# Tuning a nanobody against acyl carrier protein

The target, a bacterial acyl carrier protein: MTEYLEKIRNLISDKCGIDKSEITPNSFFEDDLNIGEIELLEILEDLEETFKVDLMAEKENIESVSDLLTVLADKLE

The starting nanobody: QLQLVESGGGLVQAGGSMRLSCAASRNVAVYFMGWHRQAPGKQRELVAKILLRSTDYADSVKGRFTISRDNTKNTVYLQMNSLKVEDTAVYYCAAYRPYVDEEYWGQGTQVTVSS

Modelled complex:
Amino acid sequence: MTEYLEKIRNLISDKCGIDKSEITPNSFFEDDLNIGEIELLEILEDLEETFKVDLMAEKENIESVSDLLTVLADKLE
Amino acid sequence: QLQLVESGGGLVQAGGSMRLSCAASRNVAVYFMGWHRQAPGKQRELVAKILLRSTDYADSVKGRFTISRDNTKNTVYLQMNSLKVEDTAVYYCAAYRPYVDEEYWGQGTQVTVSS
């Protein structure tokens, strides 16, 4: 399990009140987790502060947890 | 569901050029996208792949083929230059979601290189 996934699950669970077990790489923010555009932007802002990377440039391309992991890994490696 | 539709194949003379297109039915900007090919009597082989800005190529096409993407059109391209008879194959577009065990394939487009 990547260390980024667990941090993402904790943040989303804490911010949105979603059970960590529902947050998987396969999860789509809107369709699976009921996370709308405004909530997603807040999540991205928090992750940018945590990881010190620019995620907002890719906001239009991040629709699932897998997408977020992909962009985050690219920025950190 | 993700659908992939290849186009641009056909008959071309050796030494010529051809561009293949793969239109996706949804946003694939952060998907692992690739072109594979299968020549008669041979196993399907990876030709080129792209993830975000990172590209990689099979040794047999390096320097001759270029993979690219236009995310505004949800389309991936394969520019094939200096074509050889051995490039003759059915070319397939493939997509894979990173961190998820899901694979999507197009129907294929025939490329025939004549001498």

The site spanned the target's helical residues between Glu58 and Lys75 and loop residues including Pro25, Asn26, Phe28, Glu63 and Ser64. Of the nanobody's three binding loops, CDR1 lay against Phe28 and the region around Asn61, CDR2 met Asp74, and CDR3 reached from Pro25 to Thr70. Numbering is sequential along each chain, with no antibody scheme applied.

All structures and effects on binding here were computed, and none has been tested experimentally. Each design made one change to the baseline, the best design up to that point.

## 1. Pro98Leu

Pro98Leu, in CDR3, ranked worse than the starting nanobody. The proline had rested against the target's Thr70 while its backbone hydrogen-bonded to Ser66. With leucine, the nanobody could not be placed reliably, so its new contacts were unknown.

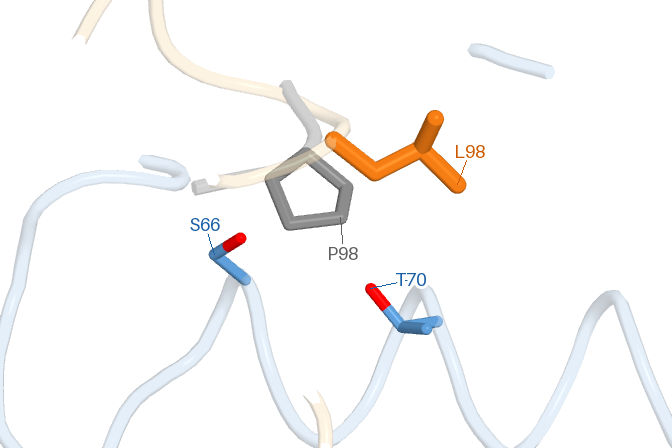
Pro98Leu, with the old side chain in gray, the new one in orange and the target's Ser66 and Thr70 in blue. Throughout, dashed lines are the polar contacts of just the one model drawn; the text goes by what most predictions agree on, which may be fewer bonds.

## 2. Pro98Tyr

At the same position, Pro98Tyr was predicted to bind far worse. Again, no dependable binding arrangement emerged. Both replacements were larger than proline and lacked its backbone constraint, suggesting that its compact ring shaped CDR3 to meet the target's Ser66.

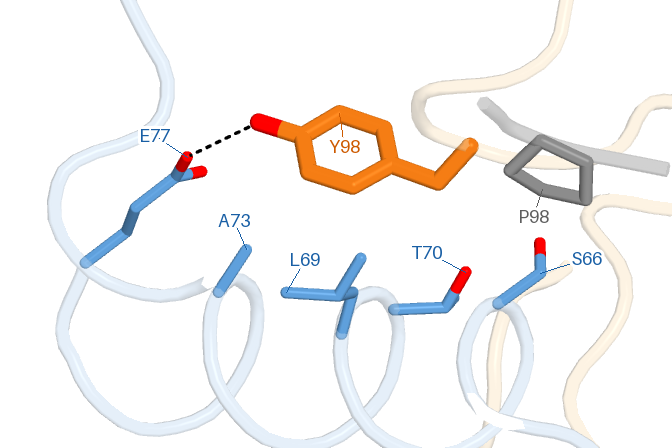
Pro98Tyr beside the target's Ser66, Leu69, Thr70 and Ala73.

## 3. Val30Asn

The CDR1 change Val30Asn came out ahead in the prediction and became the baseline. Valine had simply touched the target's Asp67. Asparagine kept that contact, reached Thr70 and hydrogen-bonded to the backbone of Asn61, so its polar amide probably suited this spot. Elsewhere, the nanobody's Arg97 gained a hydrogen bond to the backbone of the target's Asn26.

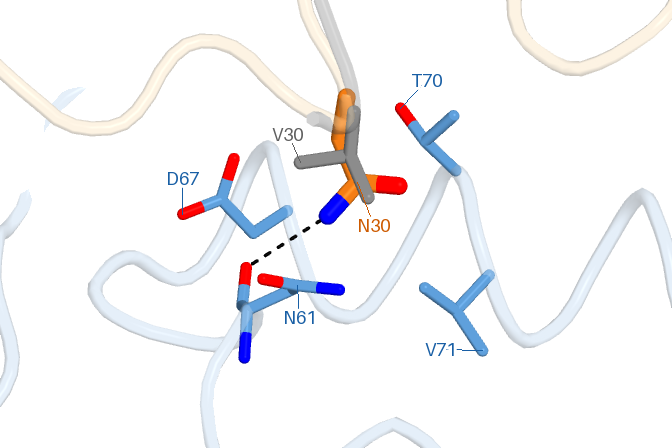
Val30Asn with the target's Asn61, Asp67, Thr70 and Val71.

## 4. Arg26Gly

By the score, Arg26Gly in CDR1 was far inferior. In the baseline, this arginine lay against the target's Phe28 and formed a salt bridge with Asp31, having paired with Glu63 in the starting model. Glycine has no side chain for either role and also loosens the backbone, which may explain why the nanobody's placement became uncertain.

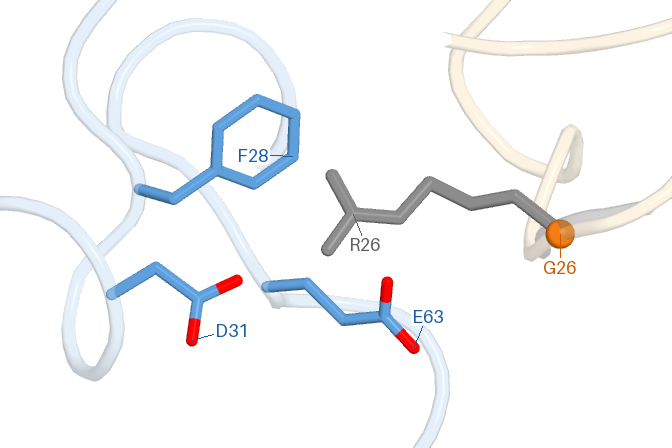
Arg26Gly laid onto the earlier design's pose, near the target's Phe28, Asp31 and Glu63.

## 5. Phe32Leu

Phe32Leu, also in CDR1, ranked better and was carried forward alongside Asn30. Neither phenylalanine nor leucine made consistent contact with the target, so the contacts did not explain the gain.

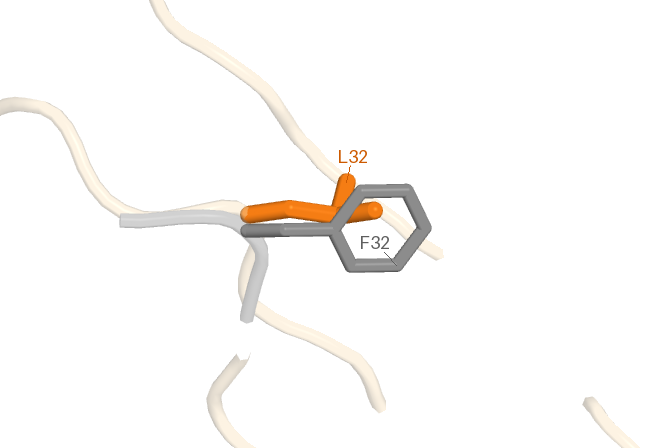
Phe32Leu, with no target residue near enough to draw.

## 6. Arg97Tyr

With Arg97Tyr in CDR3, the design came out far behind in the prediction. Arginine had hydrogen-bonded to the target's Ser64 and Asn26, including the latter's backbone, and pressed against Asn26 and Phe28. The tyrosine design yielded no trustworthy pose. A single hydroxyl was probably a poor substitute for arginine's several hydrogen-bond donors.

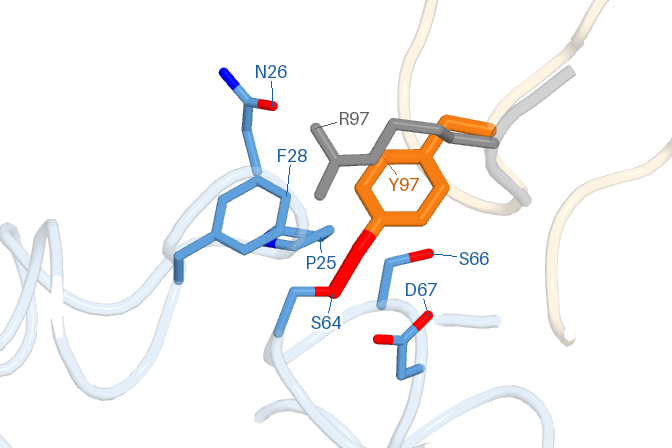
Arg97Tyr among the target's Asn26, Phe28 and Ser64.

## 7. Arg97Thr

Arg97Thr ranked far worse than the baseline. Threonine can form hydrogen bonds, but it was probably too short to span the target's Asn26 and Ser64 as arginine had. The modeled complex was too uncertain to confirm this.

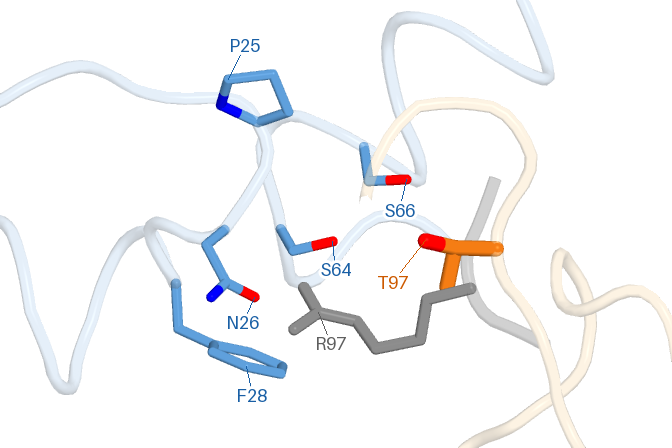
Arg97Thr facing the target's Asn26, Phe28 and Ser64.

## 8. Arg97Phe

The design carrying Arg97Phe was predicted to bind far worse. Its ring could in principle have stacked on the target's Phe28, but no convincing complex formed. Together, the three replacements suggested that this position needed arginine's combination of reach, positive charge and hydrogen bonding.

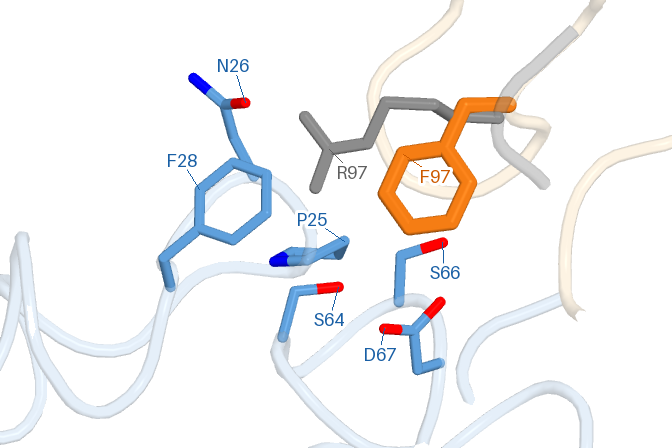
Arg97Phe laid onto the earlier design's pose, with the target's Asn26, Phe28 and Ser64.

## 9. Asn30Leu

Back in CDR1, Asn30Leu ranked about level with the baseline, and asparagine stayed. Leucine gave up the hydrogen bond to the target's Asn61 backbone but covered a wider patch: Asn61, Ile62, Asp67, Thr70 and Val71. The nanobody's Asn27 also lost its bond to the target's Glu60 backbone, and the nanobody's Leu52 lost touch with Thr70. The added nonpolar contact appeared to offset these losses.

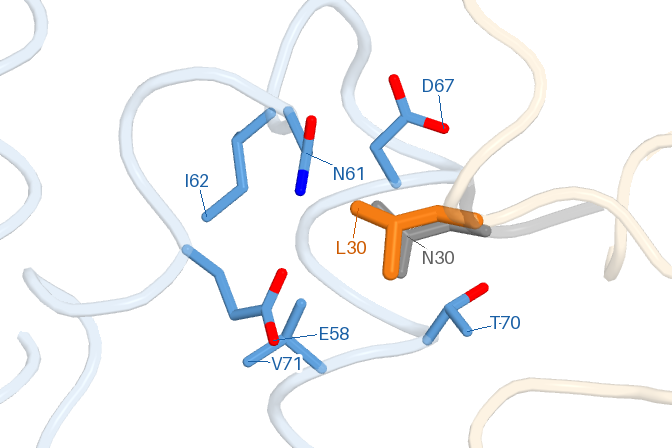
Asn30Leu against the target's Asn61, Ile62, Asp67, Thr70 and Val71.

## 10. Asn27Lys

Asn27Lys, in CDR1, left predicted binding essentially unchanged and was not adopted. Lysine preserved the hydrogen bond to the target's Glu60 backbone, lost the one to Asn61 and lay along Glu60 and Glu63. The nanobody's neighboring Arg26 gained a salt bridge with the target's Asp31. Lysine itself formed none despite its acidic surroundings, and the exchange looked roughly even.

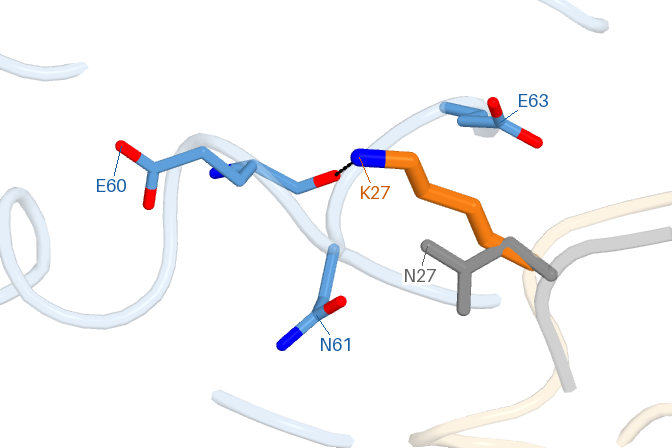
Asn27Lys beside the target's Glu60, Asn61 and Glu63.

## 11. Leu52Arg

In CDR2, Leu52Arg was superior by the score and joined Asn30 and Leu32 in the baseline. Leucine had leaned on the target's Thr70 and Asp74. Arginine retained both contacts, added Val71 and formed salt bridges with Glu58 and Asp74. Its long stem could pack much as leucine had, while pairing with two acids apparently outweighed any repulsion from the target's nearby Lys75.

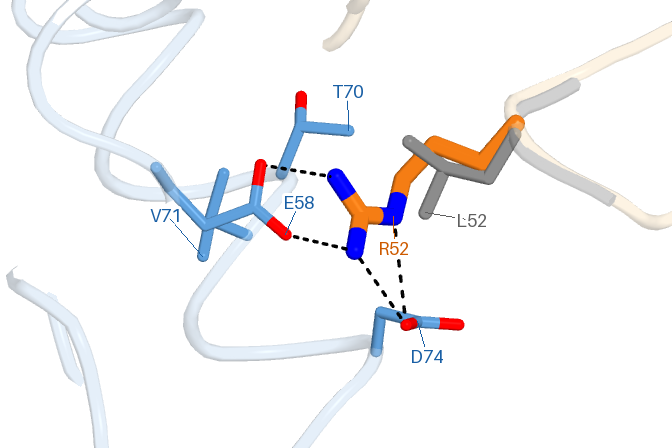
Leu52Arg with the target's Glu58, Thr70, Val71 and Asp74.

## 12. Arg53Lys

One residue along, Arg53Lys came out about even in the prediction, so arginine remained. The salt bridge to the target's Asp74 disappeared, lysine found no lasting partner, and the nanobody's Arg52 lost contact with the target's Val71. The missing bridge may have mattered little because Arg52 also paired with Asp74.

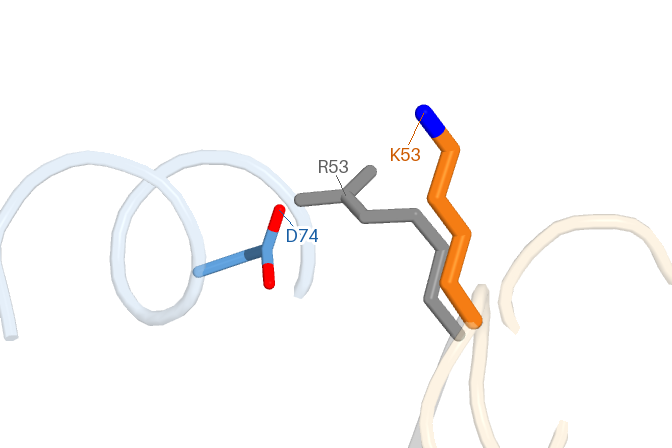
Arg53Lys near the target's Asp74.

## 13. Glu102Asp

The CDR3 change Glu102Asp was equivalent by the score and was not kept. Both side chains only grazed the target's Asn26, so shortening this one while preserving its charge probably disturbed little.

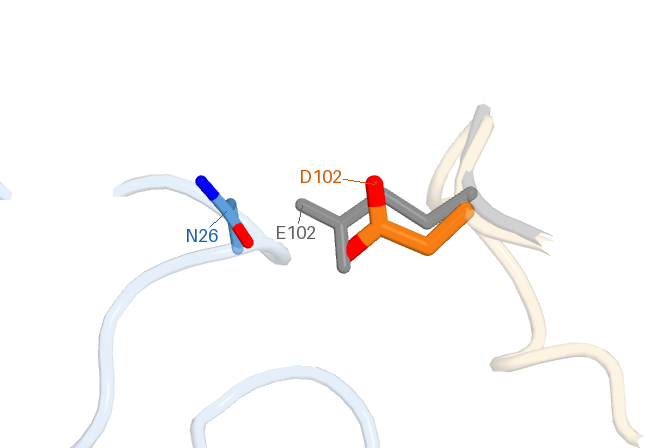
Glu102Asp near the target's Asn26.

## 14. Tyr96Arg

Tyr96Arg, also in CDR3, was predicted to bind about as well as the baseline, which stood. Neither residue engaged the target consistently. Extra positive charge without an acidic partner seemed to offer nothing here.

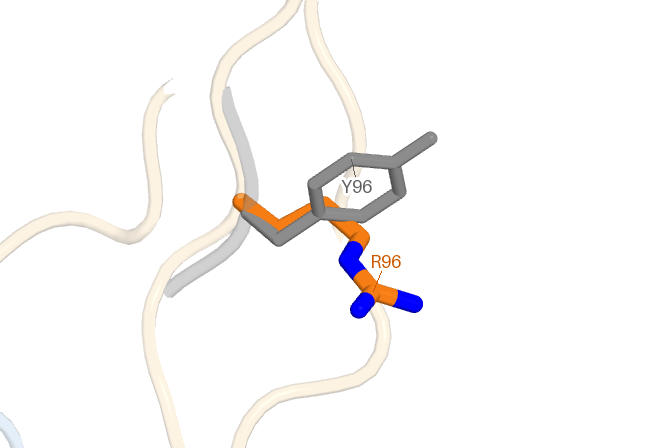
Tyr96Arg, with no target residue close enough to show.

## 15. Arg26Ile

In CDR1, Arg26Ile ranked far worse. Arginine had contacted the target's Phe28 and, in this baseline, formed a salt bridge with Glu63. Isoleucine made no persistent contact, and the nanobody sat differently on the target. Since glycine had also fared badly, a long, positive side chain probably helped anchor this loop.

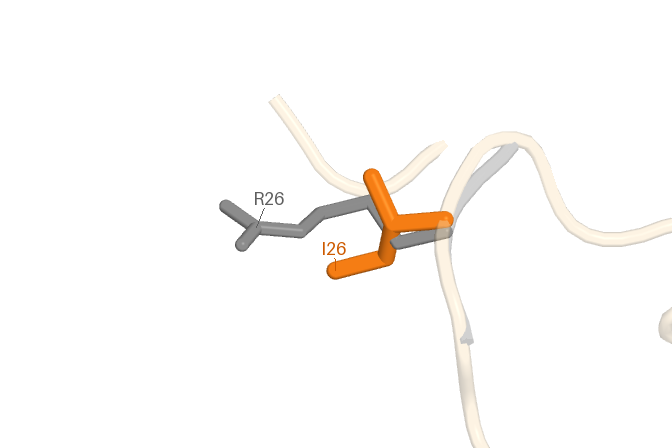
Arg26Ile, with the old binder laid onto the new pose and no target residue near enough to draw.

## 16. Asn30Phe

The CDR1 change Asn30Phe came out far behind in the prediction. The ring touched the target's Glu58, Asn61, Ile62, Asp67, Thr70 and Val71, but the hydrogen bond to the Asn61 backbone was gone. The nanobody's Asn27 lost its bond to the target's Glu60 backbone while gaining contact with Glu63, and the nanobody's Arg52 no longer packed against the target's Val71 and Asp74.

Leucine at position 30 had shed the same hydrogen bonds without a net penalty, though on an earlier baseline. The likelier problem was therefore the ring's bulk, which may have crowded Arg52.

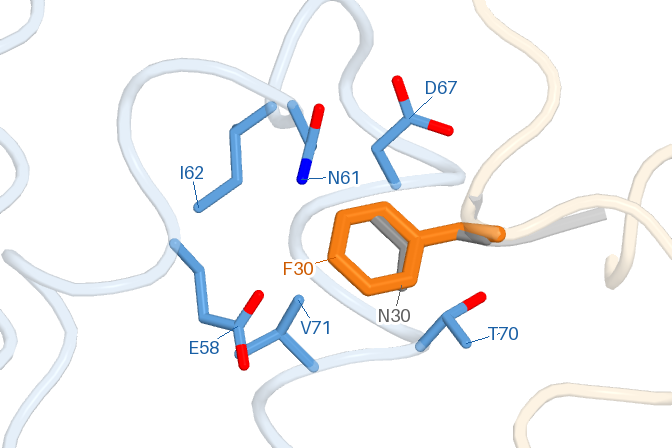
Asn30Phe among the target's Glu58, Asn61, Ile62, Asp67, Thr70 and Val71.

## The final design

The best overall was design 11, which combined Val30Asn, Phe32Leu and Leu52Arg. It ranked far better than the starting nanobody, and its interface was predicted with confidence.

Its sequence: QLQLVESGGGLVQAGGSMRLSCAASRNVANYLMGWHRQAPGKQRELVAKILRRSTDYADSVKGRFTISRDNTKNTVYLQMNSLKVEDTAVYYCAAYRPYVDEEYWGQGTQVTVSS

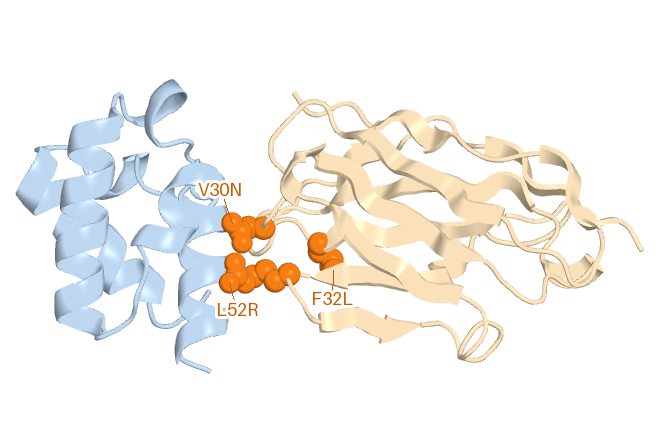
The whole final complex, with the target in pale blue, the nanobody in pale orange and the side chains changed by Val30Asn, Phe32Leu and Leu52Arg as orange spheres.

## What this target wants from a binder

The predictions favored arginines with specific partners. The nanobody's Arg26 met the target's Phe28 and either Glu63 or Asp31, its Arg97 hydrogen-bonded to the target's Asn26 and Ser64, and its Arg52 bridged the target's Glu58 and Asp74. They also favored proline at nanobody position 98, and a medium-sized side chain at 30, where asparagine's hydrogen bonding and leucine's packing did about equally well. Leucine was preferred to phenylalanine at 32, for reasons the contacts did not reveal. The nanobody's Tyr99 and Val100 covered the area around the target's Pro25 but were never varied.

Nanobody positions 27, 53, 96 and 102 each tolerated the one change tried, without benefit. The predictions argued against replacing Arg26, Arg97 or Pro98, and against a bulky ring at 30, even one that touched more of the target.